# Shaping a minibinder for an HPF/RaiA family protein

Our target is an HPF/RaiA family ribosome-associated protein from Lysobacter.

Target sequence: MRIEINHDKNIQFDESVERHVRQTLDNTLARFADQVTRVEVHLHDKNAERRGANDRQCLLEAKVEGRPPLAVSDDADSIGAAITGAAKKLQRRLDTDLGRLH

Starting minibinder: MTLSEFLEKHADEIKTAAENALSIYKSIEESRKANGKGEPSEAVFQAYLDKIADDFADNPELTEAAKEQFKQGYEELKAEQ

Backbone model:
Amino acid sequence: MRIEINHDKNIQFDESVERHVRQTLDNTLARFADQVTRVEVHLHDKNAERRGANDRQCLLEAKVEGRPPLAVSDDADSIGAAITGAAKKLQRRLDTDLGRLH
Amino acid sequence: MTLSEFLEKHADEIKTAAENALSIYKSIEESRKANGKGEPSEAVFQAYLDKIADDFADNPELTEAAKEQFKQGYEELKAEQ
Repeated sequence: MRIEINHDKNIQFDESVERHVRQTLDNTLARFADQVTRVEVHLHDKNAERRGANDRQCLLEAKVEGRPPLAVSDDADSIGAAITGAAKKLQRRLDTDLGRLH
Repeated sequence: MTLSEFLEKHADEIKTAAENALSIYKSIEESRKANGKGEPSEAVFQAYLDKIADDFADNPELTEAAKEQFKQGYEELKAEQ
């Protein structure tokens, strides 16, 4: 499973954040590793002046072998929470769509 | 209160939700273009419709209005390309 990460200039993105993103996706989507070929990650700060609650967003788009892509998004107060929330949403969608085959 | 009066009372909330979704969608489109990729998939568009629905889950009329404004902005964006 290939993970591509894109982020806004306003996001503090370092090796620790990158490792967390990759580890969260690898762990959460492990059951689908043979079917999900690629995950595109888009990280956004919805408010550059840091106003409001839940101003971090993560969008995940998963390329699933033999199926249309899936996409989900989640907002949170931190990048870590947004990734975790989006990954869980994606896992639920994959369980529904691919779990029916079994 | 009429539906028109209700929607006008909440016009700022509707506009904010639609503009936030459209702004982020444009940012994804620009990122993909800069990387030599095509437009975002239909799944990405649907994800932002779902996000708007989550934002207004306790009021379907506000949800519908915000989705419609987002769709209008999306169609205007496409028409300019």

Every structure and outcome here is a computational prediction, and none has been tested at the bench.

## 1. D50E/K51R

The model suggests that D50E/K51R leaves affinity lower than in the starting design, our first parent. Both changes sit on the binder's second helix. Asp50 only grazes target Arg93, while the longer glutamate forms a salt bridge with it. Arg51 keeps lysine's salt bridge to target Asp75 but stops packing against that residue. An added charge pair, then, is not enough, and we keep the parent.

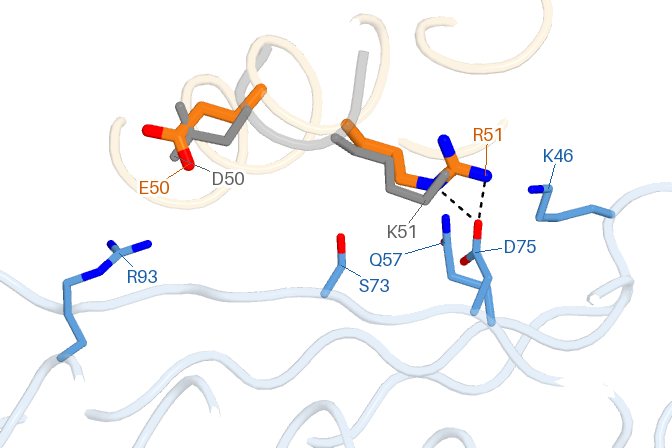
D50E/K51R near target Lys46, Asp75 and Arg93, with old side chains in gray, new ones in orange and target residues in blue. Throughout, dashed lines are the polar contacts of just the one model drawn; only those that persist from model to model count as bonds in the text.

## 2. S31P

With S31P, the modelled complex seems more loosely bound. Ser31, on the first helix, brushes target Asn6 and His42, whereas proline makes no lasting contact. Binder Lys37 also loses its salt bridge to target Glu40, and binder Ala43 leaves target Ala71. Proline cannot donate a backbone hydrogen bond, so it may distort the helix and the loop beyond.

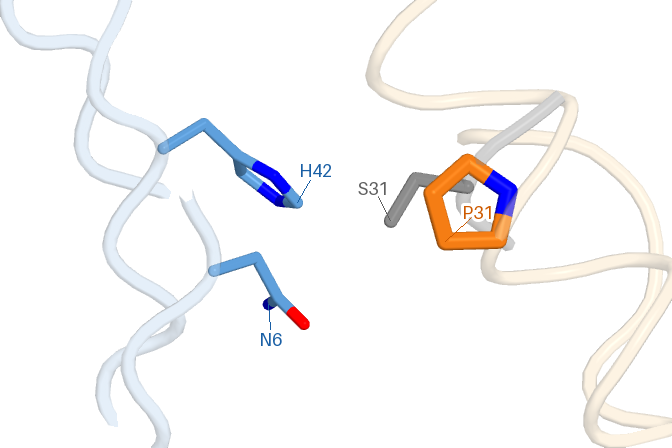
S31P beside target Asn6 and His42.

## 3. I28F

The predicted effect of I28F is reduced engagement with the target. Ile28, on the first helix, rests against target His42 and Leu59. Phenylalanine keeps only His42, and binder Ala43 and Tyr48 lose packing too. The ring is probably too bulky for this spot.

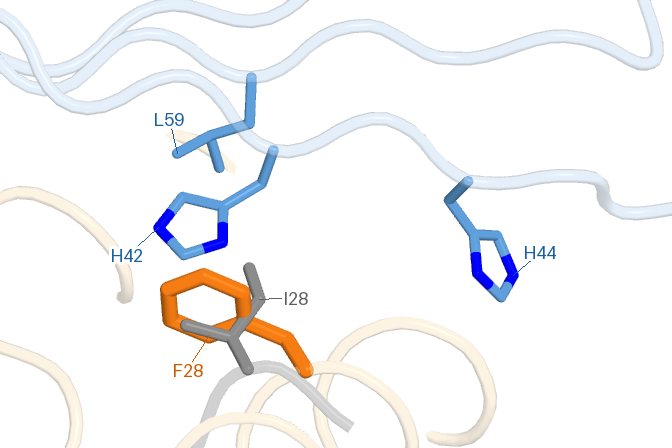
I28F among target His42, His44 and Leu59.

## 4. I28L/K51L

Here's the takeaway for I28L/K51L: predicted binding deteriorates. Leu28 is the same size as isoleucine, yet loses target Leu59. Leu51 still touches target Asp75 but has no charge for the salt bridge, and binder Tyr48 loses its hydrogen bond and packing with target Gln57. Either change could be responsible.

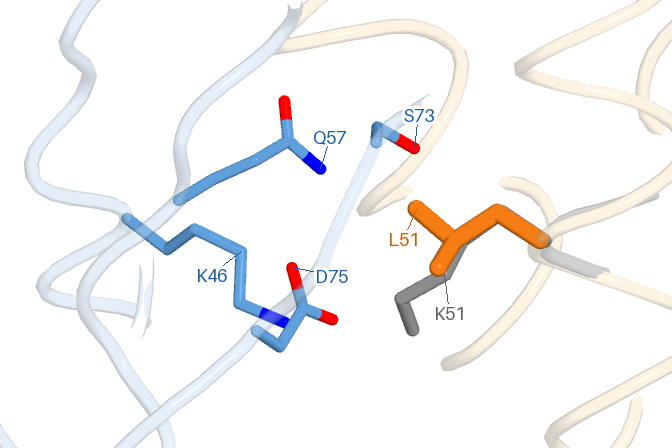
K51L near target Lys46, Gln57, Ser73 and Asp75.

## 5. K51R

The model suggests that K51R alone lowers affinity. Like lysine, arginine pairs with and lies against target Asp75, close to the positive charge of target Lys46. The only contact lost is farther off, between binder Ala43 and target Ala71, so the contacts say little about why lysine is preferred.

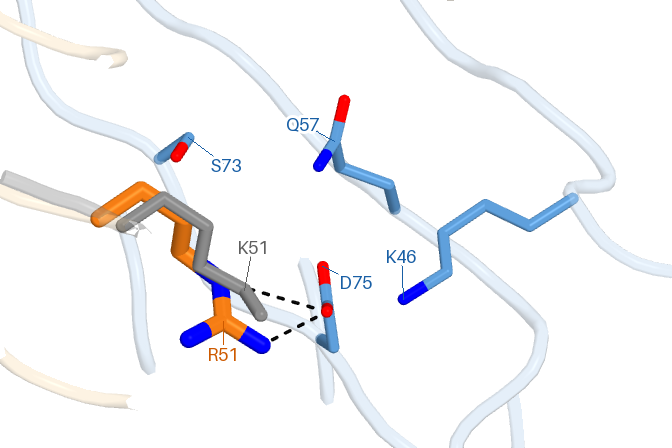
K51R near target Lys46, Gln57, Ser73 and Asp75.

## 6. L77Y

With L77Y, the modelled complex seems more tightly bound, and this variant becomes the parent. Position 77 lies on the third helix, where neither side chain holds a target contact. Elsewhere, binder Lys51 no longer sits near the like charge of target Lys46, and binder Ala43 leaves target Ala71. Tyrosine may adjust how the binder's helices settle, but the contacts offer no direct explanation.

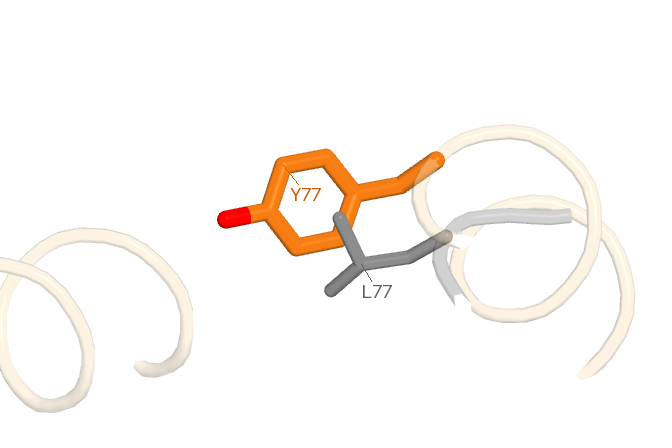
L77Y, with no target residue near enough to draw.

## 7. D54E

The predicted effect of D54E is improved engagement, so we carry it forward. On the second helix, both acids form a salt bridge with target Lys89. Glutamate's extra reach might ease that pairing in this parent, though it also comes near the negative charge of target Asp74. The reason for the gain remains uncertain.

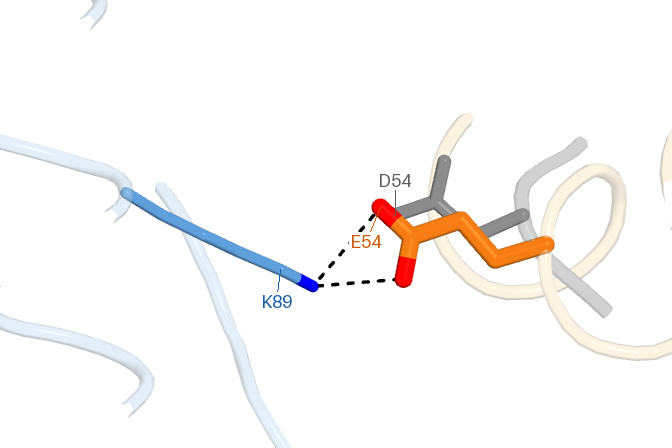
D54E beside target Lys89.

## 8. I28T/A43I

For I28T/A43I, the takeaway is that predicted binding deteriorates sharply, and the binder can no longer be placed reliably. In the parent, Ile28 meets target His42 and Leu59, while Ala43, on the second helix, meets target Pro69 and Leu70. Threonine may weaken the first patch and isoleucine may crowd the second, but we cannot separate their effects.

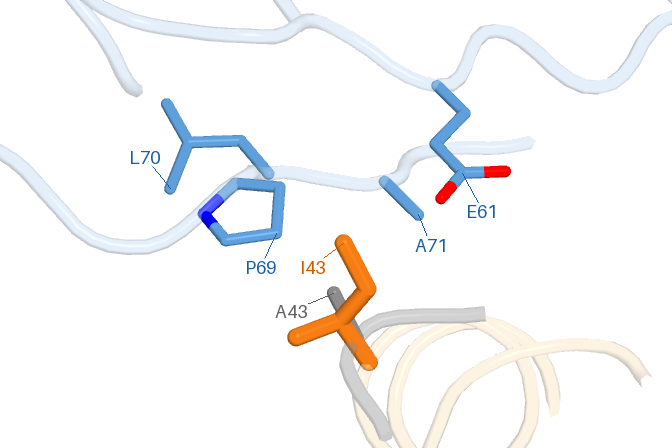
A43I near target Glu61, Pro69, Leu70 and Ala71.

## 9. I28V

The model suggests that I28V leaves affinity lower than before. Valine keeps isoleucine's branching near the backbone and still touches target His42 and Leu59. Being a carbon shorter, it may fill the space less well in this parent.

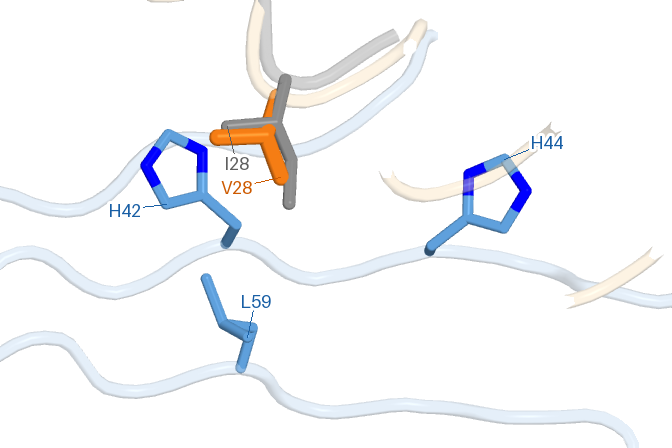
I28V among target His42, His44 and Leu59.

## 10. I24G/I28V

With I24G/I28V, the modelled complex seems far more tightly bound, and we have a new parent. Ile24, on the first helix, lies against target His44, Lys46 and Gln57; glycine only skims His44 and Gln57. But look at its neighbours. Binder Ser23 now hydrogen-bonds to target His44, and binder Ser27 rests on that histidine and hydrogen-bonds to target Asp8. Val28 retains target His42 and Leu59.

Since I28V alone is unfavorable, the gain comes with glycine, at least alongside valine. Removing a side chain plausibly lets the helix draw closer, bringing the short serines within reach of their partners.

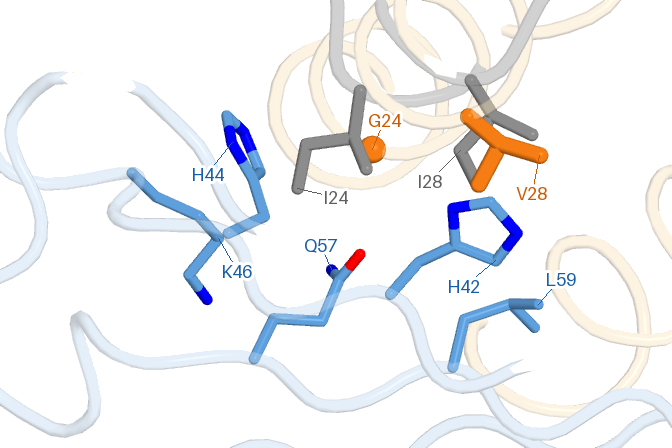
I24G/I28V facing target His42, His44, Lys46, Gln57 and Leu59.

## 11. V28I/K37D

The predicted effect of V28I/K37D is reduced engagement. Isoleucine touches the same target residues as valine. In the binder's loop, Lys37 forms salt bridges with target Glu4 and Glu40, and aspartate loses both. Bringing an acid toward two acids is the likelier problem, although no variant tests it alone.

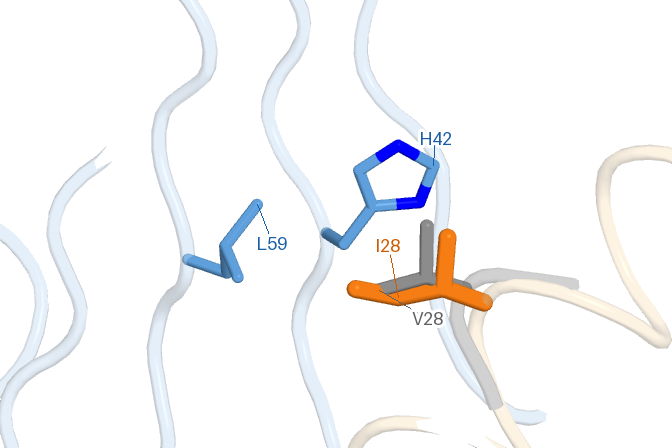
V28I beside target His42 and Leu59.

## 12. V44I

Here's the takeaway for V44I: predicted binding holds steady. Val44, on the second helix, sits against target Leu59, and isoleucine also reaches target Glu61. There seems to be room for the extra carbon but no clear benefit, so valine stays.

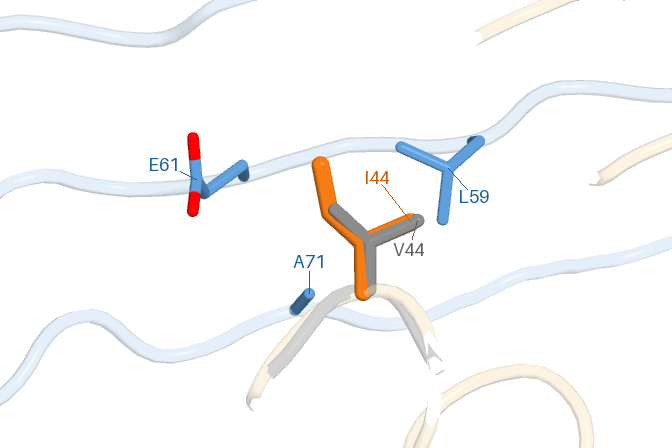
V44I near target Leu59, Glu61 and Ala71.

## 13. K51F

The model suggests that K51F leaves affinity below the parent's. Phenylalanine preserves lysine's packing against target Asp74 and Asp75 but gives up the salt bridge to Asp75. Covering this acidic patch with a nonpolar ring appears to be a poor substitute for pairing with its charge.

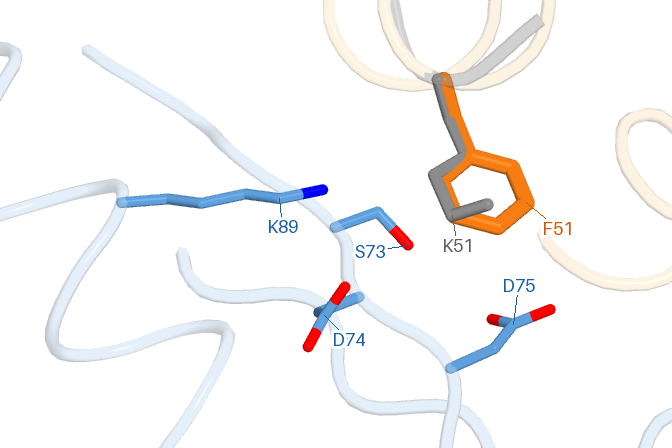
K51F near target Ser73, Asp74, Asp75 and Lys89.

## 14. S27T/V44I

With S27T/V44I, the modelled complex seems more loosely bound. Thr27 still leans on target His44, but hydrogen-bonds to it instead of to target Asp8. Ile44 again reaches target Glu61. Binder Ser23 gains a hydrogen bond to target Glu49, while binder Tyr48 loses packing with target Gln57. Because V44I alone is neutral, suspicion falls on threonine, whose added methyl may disturb the close fit.

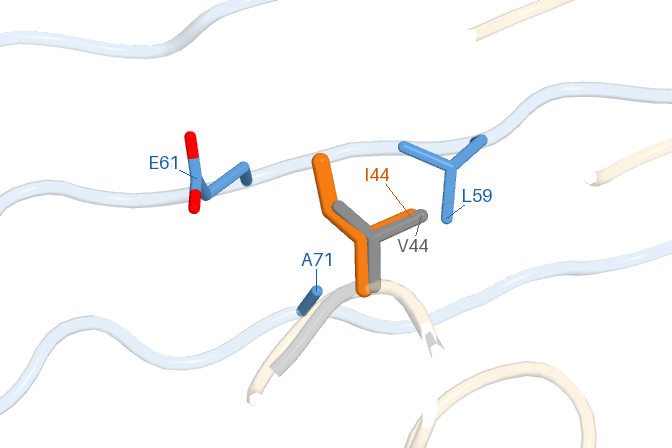
V44I beside target Leu59, Glu61 and Ala71.

## 15. G24Q

The predicted effect of G24Q is reduced engagement. Glutamine packs against target Gln57, which glycine hardly reaches. However, binder Ser23 loses its hydrogen bond to target His44, and binder Asn20 comes away from target Lys46. A new salt bridge from binder Arg32 to target Glu61 does not compensate. Like isoleucine, glutamine may prop the helix away from the target.

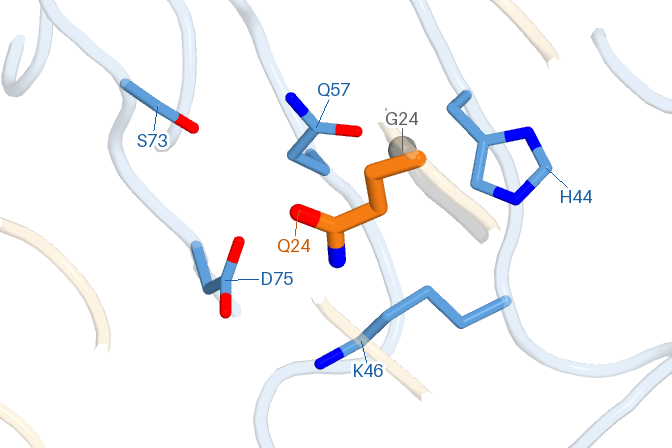
G24Q near target His44, Lys46 and Gln57.

## 16. A47F/E54D

For A47F/E54D, the takeaway is a steep fall in predicted binding, with no dependable placement of the binder. In the parent's second helix, Ala47 nestles against Ala71 and Val72 on a target strand, and Glu54 pairs with target Lys89. A ring in place of alanine's methyl could force the surfaces apart, though this variant alone cannot assign blame.

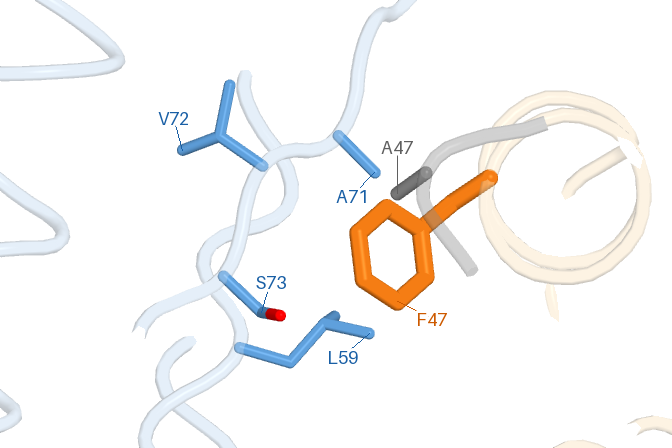
A47F facing target Leu59, Ala71, Val72 and Ser73.

## 17. E54D

The model suggests that E54D leaves affinity about where it was, so the parent stays. Aspartate keeps the salt bridge to target Lys89, and glutamate's earlier advantage is not apparent in this background. That points to A47F as the source of the previous variant's collapse.

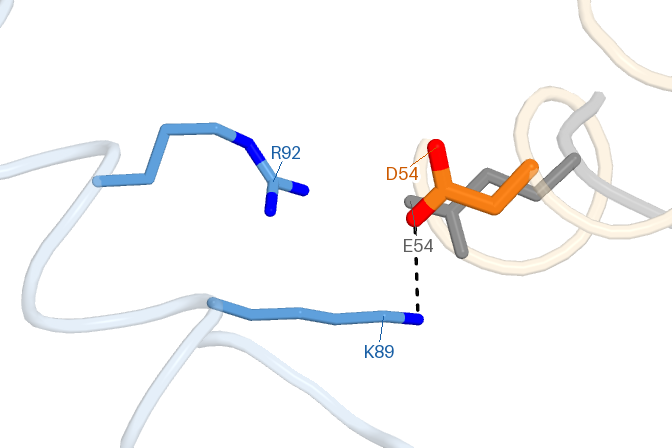
E54D beside target Lys89 and Arg92.

## What this target wants

Our best design is variant 10, which carries I24G/I28V/D54E/L77Y and is predicted, with a confidently modelled interface, to bind far better than the start.

Final sequence: MTLSEFLEKHADEIKTAAENALSGYKSVEESRKANGKGEPSEAVFQAYLDKIAEDFADNPELTEAAKEQFKQGYEEYKAEQ

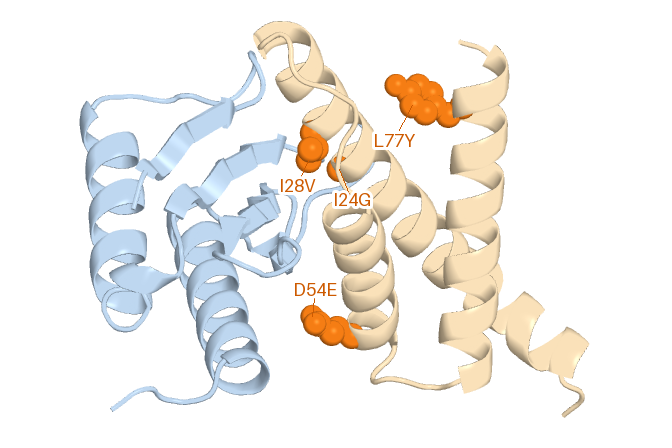
The final complex, with the target in pale blue, the binder in pale orange and side chains that differ from the start as orange spheres.

The predictions favor small side chains where the binder's two helices cross the target's strands. On the first helix, that means Gly24, with Ser23 and Ser27 hydrogen-bonding to target His44 and Asp8, and a compact, branched Val28 over target His42 and Leu59. On the second, it means alanine at 47 and probably 43, valine or isoleucine at 44, and Tyr48 against target Gln57 and Leu59.

Around this centre, they favor complementary charges: binder Arg32 and Lys37 for target Glu40, with Lys37 also reaching Glu4; binder Lys51 for target Asp75; and an acid at 54 for target Lys89. Away from the interface, they prefer Tyr77, for unclear reasons.

They disfavor bulk at 24, rings at 28 and 47, proline at 31, replacing Lys51 even with arginine, and probably threonine at 27 or an acid at 37. Above all, they favor a close fit of the whole helix, even when one position gives up contacts to allow it.